# Minibinder variants at the F26 surface of a cyclophilin-like target

The starting design was a 65-residue helical minibinder set against an archaeal Cyclophilin TM1367-like domain-containing protein. All structures and binding outcomes here were computed, and none has been measured.

Target sequence: MAGISRIPVRILLEGVGETAGELIRFWAPRTVEAVVKALPLEGKAALWPGEIYFPVSLRMGLEKAKAVVEAGTIAYWPQGSALCLFYAQTKPYSPVNPIGKITGSLEPLKKTGRGTIIKMEKTESSG

Starting design: SIFDELAEGSSVEQVRKLVRRLGIDPARARRIERRFRYYEERGDREKETEILETLFDALLEKLRQ

Co-folded model of the target and the binder:
């Protein structure tokens, strides 16, 4: 039941490690649907204070956007067409659509350098 | 899917759809919406989501009949 409203994901950081998260449909339904349909997604990491991000082939507008986000937020960034993974409270360059939370450790995110391949993929829901 | 249909619209609209489908009496429905708006005004997304998921889980349970 909660699996329909929340989609568990694995976040792989090549040469660094991995962590887990979940996408939350009620936070930004149109954005989350687009991201889920496009999974698995991957790209090269770029850095911003408090976050890493990678471009994706999605074109979504603002949806319940925030100018400041908390550590552990997963968001889509319309201006950069990118997925953002936050490890600190951050004011990104421009507003982002929060779409989920990191449920695992934030430490691999902090260790990620520019150009690292980031992969996000659905994990199987098993009981 | 049924979730995709119910997730359409603003968060307040989603609460109203779920409350209506559950047949919750008017007094209780007003209390649920009032609580939701309280968290919405504060920007407490976790509490907003908790309310929505609770209502949605109840609807799914009702529909399993």
């Amino acid at each position: 039941m909660a699996g329909i409203s929340r989609i568990p994901v694995r976040i792989l950081l090549e040469g660094v490690g991995e962590t887990a998260g979940e996408l939350i449909r009620f936070w930004a339904p149109r954005t989350v649907e687009a991201v889920v349909k496009a999974l698995p997604l991957e790209g090269k990491a770029a850095l911003w204070p408090g976050e890493i991000y990678f471009p994706v082939s999605l074109r979504m507008g603002l949806e319940k956007a925030k100018a400041v986000v908390e550590a552990g937020t997963i968001a889509y960034w319309p201006q950069g067409s990118a997925l953002c993974l936050f490890y600190a409270q951050t004011k990104p360059y421009s507003p982002v659509n929060p779409i989920g939370k990191i449920t695992g450790s934030l430490e691999p995110l902090k260790k990620t350098g520019r150009g690292t391949i980031i992969k996000m993929e659905k994990t199987e829901s098993s009981g | 899917s049924i979730f995709d249909e119910l997730a359409e619209g603003s968060s307040v609209e989603q609460v109203r759809k779920l409350v209506r489908r559950l047949g919750i009496d008017p007094a209780r429905a007003r209390r649920i919406e009032r609580r939701f708006r309280y968290y919405e005004e504060r920007g407490d997304r976790e509490k907003e989501t908790e309310i929505l998921e609770t209502l949605f889980d109840a609807l799914l349970e009702k529909l399993r009949q």

The binder sat with helices 1, 2 and 4 around target F26. On helix 1, F3 lay against target I4, S5, R25 and F26, D4 formed a salt bridge with target R25, and A7 touched target P29. On helix 2, S11 hydrogen-bonded to target K64 and Q14 leaned on target F26. Helix 4 ran from R45 and T49, beside target W27, through L52 and E53, on target F26, to F56 and D57 at the target's N-terminal loop.

Each mutant was compared with its parent, the best design up to that point.

## Helices 1 and 2 and the flanks of the site

The S11A mutant's predicted affinity fell below the parent's. Binder S11 had hydrogen-bonded to target K64, and alanine lacks the hydroxyl needed for that bond. Its loss was a plausible cause, although the mutant could not be placed on the target reliably enough to check.

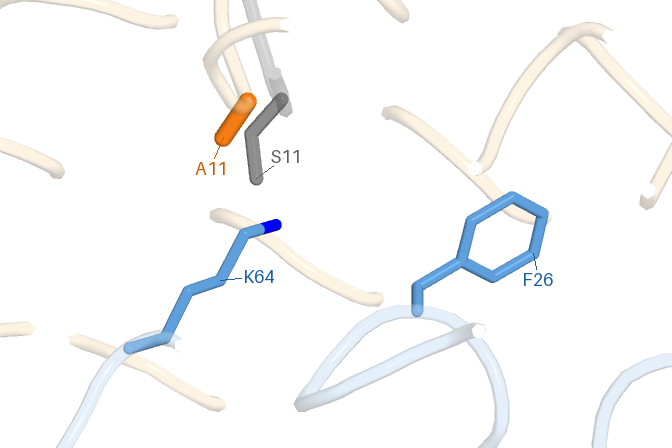
Binder S11A near target F26 and K64, with the old side chain in gray, the new one in orange and target residues in blue. Dashes in these pictures mark polar contacts in a single prediction; the text counts only contacts that most of the models share.

For A7L with E46T, the prediction was reduced binding. Binder A7 had rested on target P29, and binder E46 had formed a salt bridge with target K101. Leucine may have crowded a spot suited to a methyl group, while threonine removed the charge. With no trustworthy pose, and both replacements made together, the cause remained open.

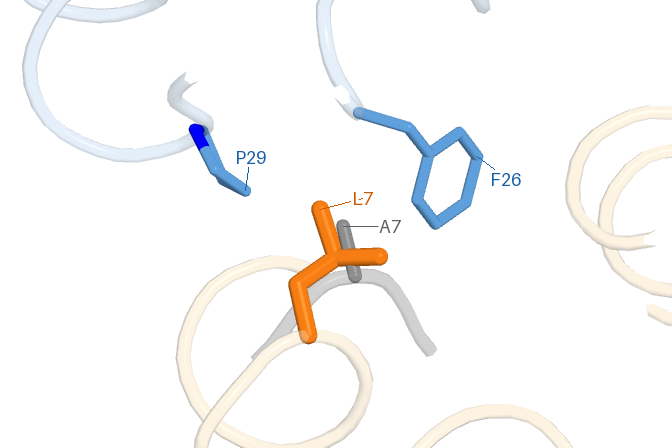
Binder A7L with target F26 and P29.

Per the model, Q14H with R45K probably impaired recognition of the target. Binder Q14 had touched target F26. Binder R45 had hydrogen-bonded to the backbone of target W27 and lain against W27, K66 and P98. Lysine kept the positive charge that had been close to target K66 but gave up arginine's reach and broad hydrogen-bonding group. The mutant's placement was uncertain, and neither replacement could be singled out.

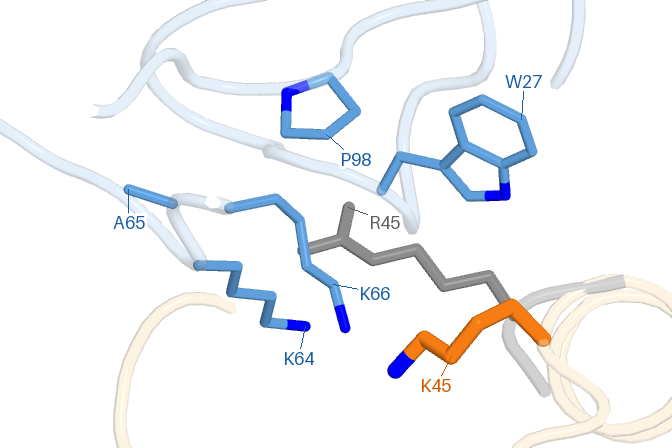
Binder R45K with target W27, K64, A65, K66 and P98.

Swapped into the parent, S11D did not appreciably alter predicted binding. The serine's hydrogen bond to target K64 became a salt bridge, and binder L6 came into contact with target F26. An ion pair near solvent often gains little over the hydrogen bond it replaces, which may explain the even trade. The starting design remained the parent.

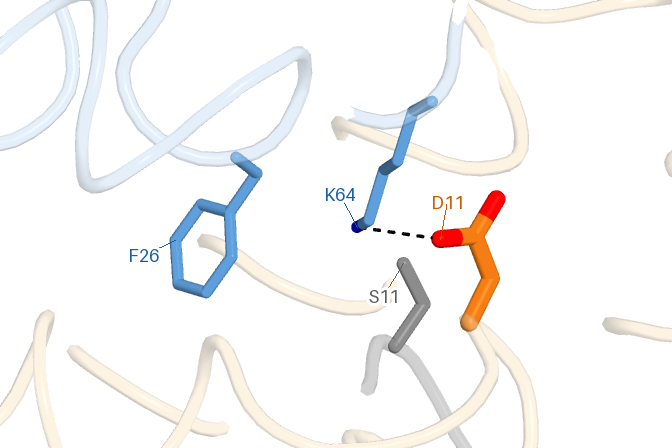
Binder S11D with target F26 and K64.

Computed affinity following F3N and D57A was maintained at about the parent's level. Binder F3 had covered target I4, S5, R25 and F26, whereas asparagine found no lasting partner. Binder D57 had touched target M1, which alanine only grazed. A new contact between binder L60 and target I4 may have compensated, but the contacts did not fully explain why so much packing could be spared. Neither replacement was kept.

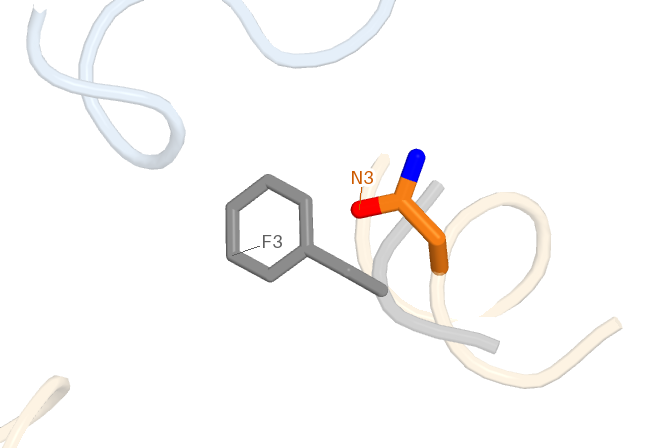
Binder F3N, with the old binder laid onto the new pose.

## Helix 4 beside target W27

T49D greatly strengthened predicted binding to the target. Binder T49 had hydrogen-bonded to target W27. Aspartate kept a hydrogen bond there and also settled against target F26 and W27. A carboxylate is a strong acceptor for the NH of a tryptophan ring, which probably suited this spot.

The binder also shifted on the target. Its F3 left target S5, R25 and F26 for P29 and E33, and its D4 gained a salt bridge with target R30, so the benefit may have come partly from this new seating. The T49D mutant became the parent.

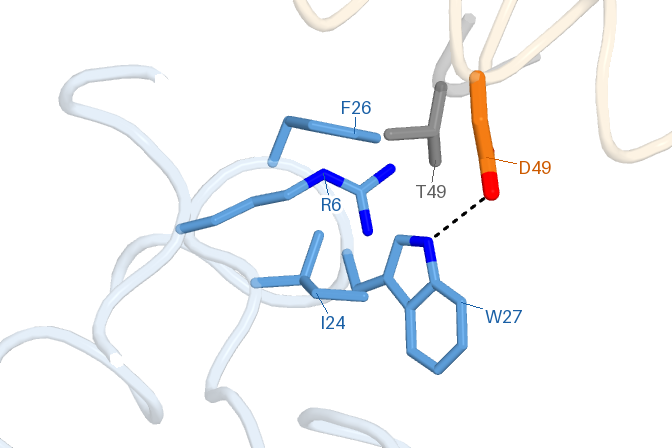
Binder T49D with target R6, I24, F26 and W27.

## The target's N-terminal loop and P29

The modelled affinity of the mutant carrying F56Y and L60F sank below the parent's. In the shifted pose, binder F56 lay among target S5, R25, F26 and P29, and binder L60 touched target I4 and S5. Tyrosine lost the contact with P29, and phenylalanine kept only I4. Both side chains grew yet reached less of the target, suggesting a poorer fit at one or both positions.

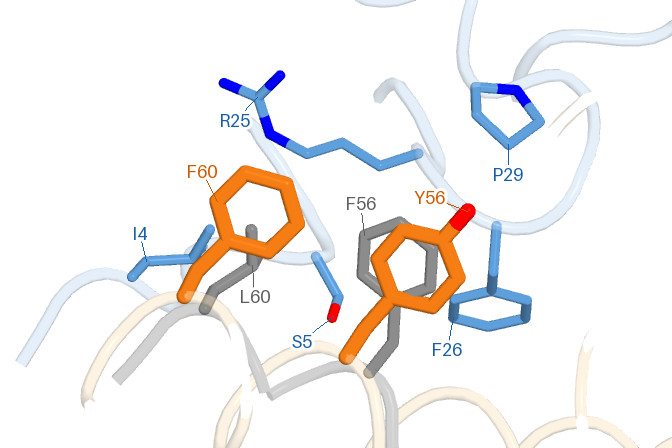
Binder F56Y and L60F with target I4, S5, R25, F26 and P29.

For L6D, the predicted call was sharply reduced binding. Binder L6 had packed against target P29, and aspartate scarcely reached it. A proline ring offers a nonpolar face and no hydrogen-bond donor, so the replacement probably exchanged useful hydrophobic contact for a charge with no partner.

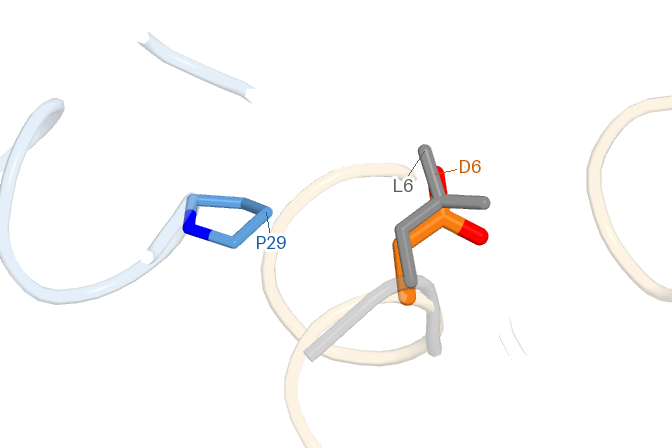
Binder L6D with target P29.

According to the model, D57H severely impaired recognition of the target. In this parent, binder D57 lay against target G3 and hydrogen-bonded to the backbone of target I4 and S5, as well as to the S5 side chain. Histidine probably could not reproduce a carboxylate's hold on that loop, though no dependable pose emerged to show it. The earlier tolerance of D57A, alongside F3N, belonged to a pose in which these bonds had not formed.

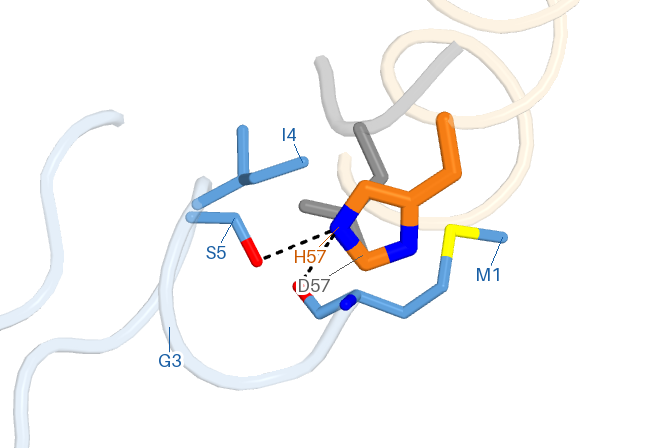
Binder D57H with target M1, G3, I4 and S5.

## The target's K64 and K66 patch

Introduced together into the parent, S11D and R45D boosted computed binding. Binder S11 had only brushed target K64, whereas D11 formed a salt bridge with it. Binder R45 had held a positive charge close to target K66, and D45 removed that repulsion without making a steady contact of its own. Elsewhere, binder D57 gained a backbone hydrogen bond to target S5, and binder D49 lost its packing against target W27 while keeping the hydrogen bond.

A better charge match to the lysines was the likely explanation. S11D alone had been neutral, but in a different pose, so the credit could not be divided. Both replacements were carried forward with T49D.

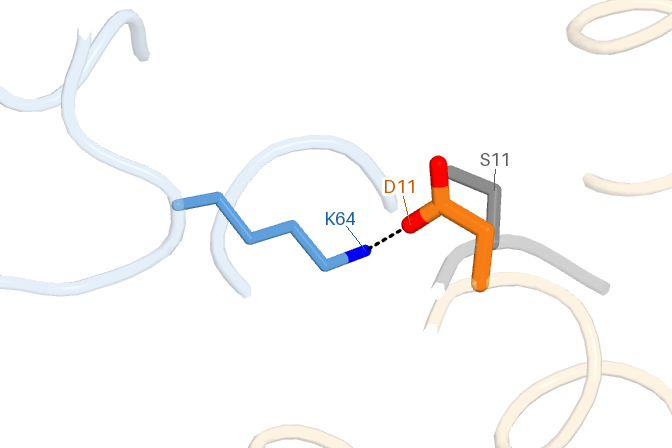
Binder S11D with target K64.

## Helix 4 along target S5, F26 and W27

Predicted affinity increased following F56M, with the parent as reference. Binder F56 had touched target S5, R25, F26 and P29, and methionine kept all but P29. Binder L60 gained contact with target S5 and binder D11 packed against target K64, while binder D57 lost its recently added backbone bond. A flexible, unbranched side chain may have let the surrounding interface settle better than a rigid ring did. F56M joined the parent.

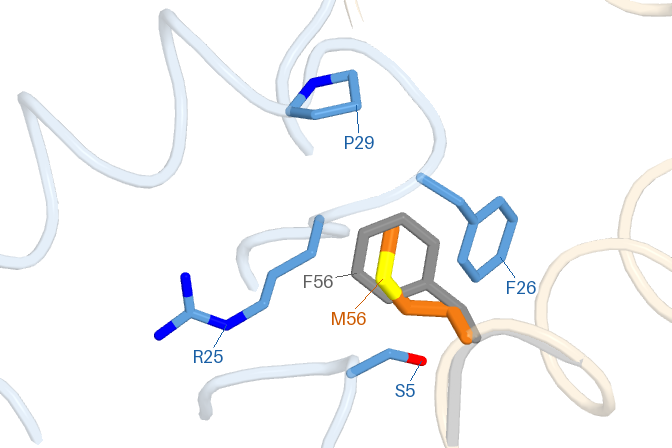
Binder F56M with target S5, R25, F26 and P29.

D57H, made in this newer parent, greatly weakened modelled binding. This time the pose could be interpreted. Histidine merely rested on target I4, without the aspartate's contact with target G3 or its hydrogen bonds to target I4 and S5. Binder M56 also lost touch with target S5, and a new hydrogen bond from binder E53 to that serine evidently did not compensate. This supported reading D57 as a polar anchor for the loop.

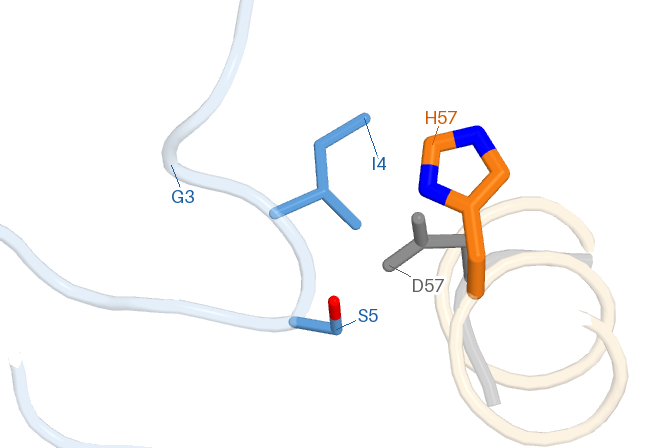
Binder D57H with target G3, I4 and S5.

The expected affinity of the mutant combining D49V and L60V dropped far below the parent's. Binder V49 still touched target F26 but could not hydrogen-bond to target W27, and the shorter V60 kept target I4 while losing S5. The pose shifted, taking binder F3 from target P29 and E33 back to S5 and F26, and binder D4 stopped packing against target R30. A new salt bridge between binder D45 and target K66 did not rescue the mutant.

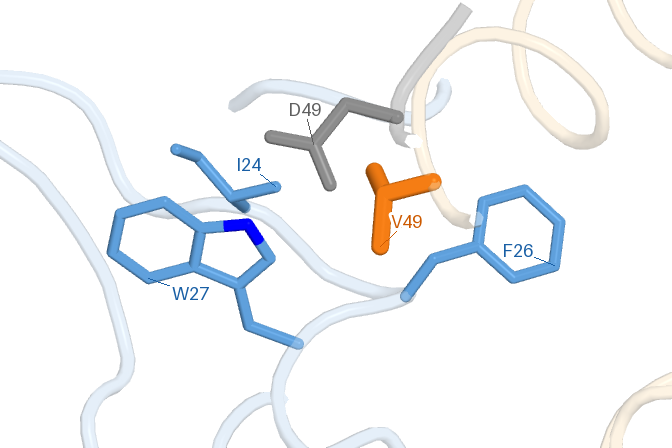
Binder D49V with target I24, F26 and W27.

For D49V alone, the prediction was also much reduced binding, so a large loss did not require L60V. The model gave no reliable arrangement for this complex. Valine's side chain has no acceptor for target W27, which made the missing hydrogen bond a reasonable explanation.

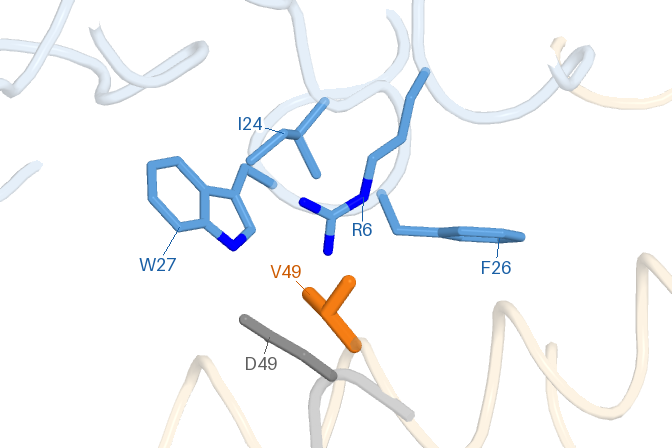
Binder D49V with target R6, I24, F26 and W27.

## Helix 1 between target R30 and E63

Per the model, A7D strongly impaired recognition of the target. Binder A7 sat against the oppositely charged target residues R30 and E63. Aspartate formed a salt bridge with R30 but also brought its negative charge close to E63. Packing of binder D11 on target K64 and of binder M56 on target R25 was lost too. Repulsion and the cost of partly burying a carboxylate probably outweighed the new ion pair.

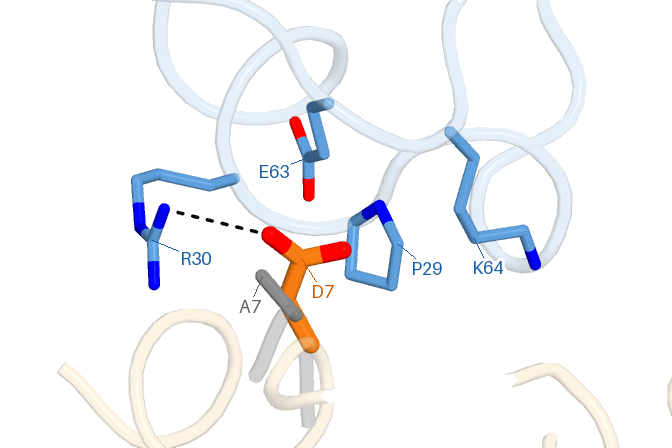
Binder A7D with target P29, R30, E63 and K64.

## Packing around target R25 and F26

Placed in the parent, M56V badly impaired predicted binding. Binder M56 had reached target S5, R25 and F26, whereas the short, branched valine reached only S5. Farther away, binder A7 lost contact with target E63, binder D11 stopped packing on target K64, and binder Q14 lost a hydrogen bond to the backbone of target F26. Hydrophobicity alone appeared insufficient here without the length to span the gap.

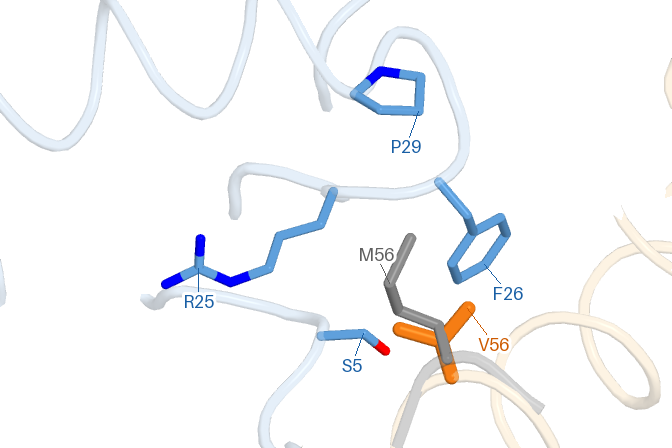
Binder M56V with target S5, R25, F26 and P29.

Relative to the parent, computed affinity decreased steeply following D49L. Leucine touched more of the target than aspartate had, covering R6, I24, F26 and W27, but made no hydrogen bond to W27. The pose moved again: binder F3 left target P29 and E33 for I4 and F26, and binder D4 lost its packing on target R30. Together with the threonine and valine results, this suggested that a charged acceptor at position 49 helped set the binder's orientation in a way that extra nonpolar contact could not.

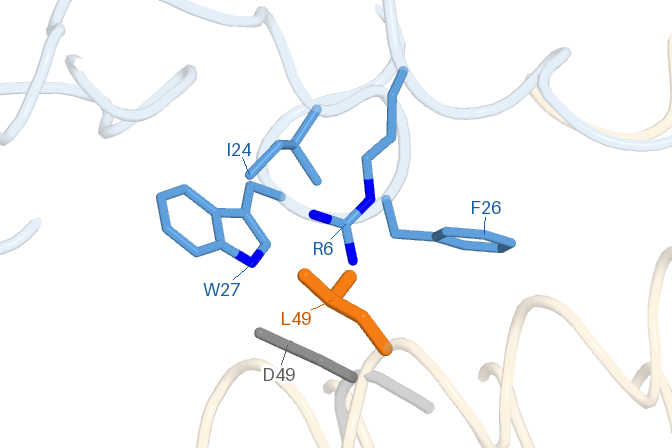
Binder D49L with target R6, I24, F26 and W27.

L6F with M56Y greatly weakened predicted binding to the target. Binder F6 hardly met target P29, where leucine had packed, and binder Y56 kept target S5 and F26 but lost R25. The hydrogen bond from binder Q14 to the target F26 backbone disappeared, as did the packing of binder D11 on target K64. The rings may have been too bulky or rigid to sit closely, though their separate effects were not resolved.

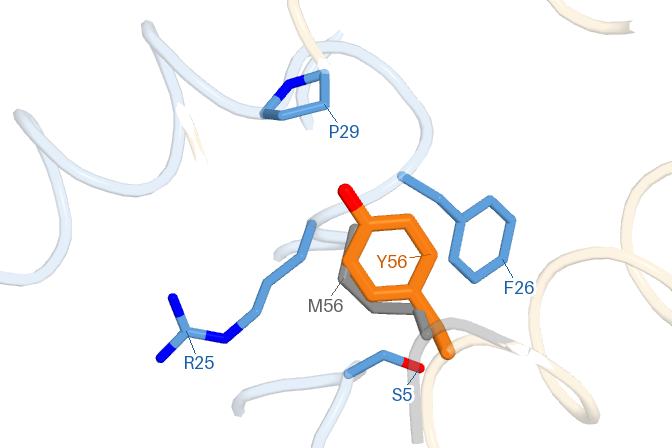
Binder M56Y with target S5, R25, F26 and P29.

## The interface as a whole

The best design was the parent carrying S11D, R45D, T49D and F56M. It was predicted to bind far better than the starting design, and its interface was modelled with confidence.

Final design: SIFDELAEGSDVEQVRKLVRRLGIDPARARRIERRFRYYEERGDDEKEDEILETLMDALLEKLRQ

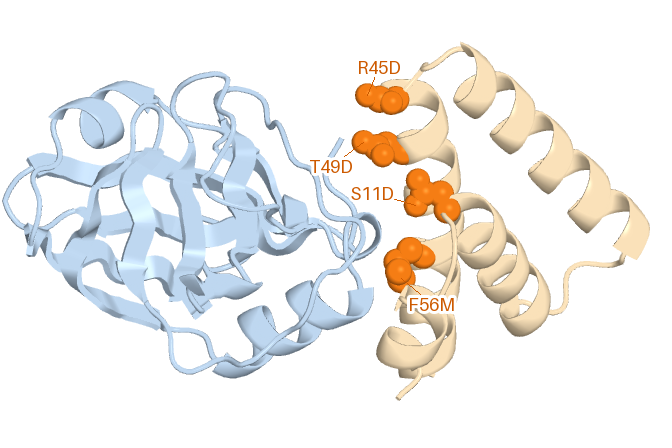
The whole final complex, with the target in pale blue, the binder in pale orange and the side chains that differ from the start as orange spheres.

The predictions favored a binder that surrounded target F26 with well-fitted side chains and held that patch in place with acidic anchors. The clearest anchors were binder D49, hydrogen-bonded to target W27, and binder D57, bonded to the target loop at I4 and S5. Between them, position 56 did best with a long, flexible hydrophobe, with methionine ahead of phenylalanine and far ahead of valine. Binder leucines supplied further packing: L6 on target P29, L52 on target F26, and L60 on target I4 and S5. Binder Q14 added hydrogen bonds to target K64 and the F26 backbone.

Around the edge, the favored design met target R30, K64 and R6 with binder D4, D11 and E53, and carried no positive charge at position 45 near target K66. Support for D4, L52 and E53 came only from modelled contacts, since they were never replaced. Negative charge did not suit every position: binder residue 6 did better as leucine, and residue 7, beside target E63, as a small, neutral alanine. The predictions also argued against nonpolar residues at 49, histidine at 57 and a short branched side chain at 56, and, on the weaker evidence of paired replacements, against added aromatic bulk at 6, 56 and 60.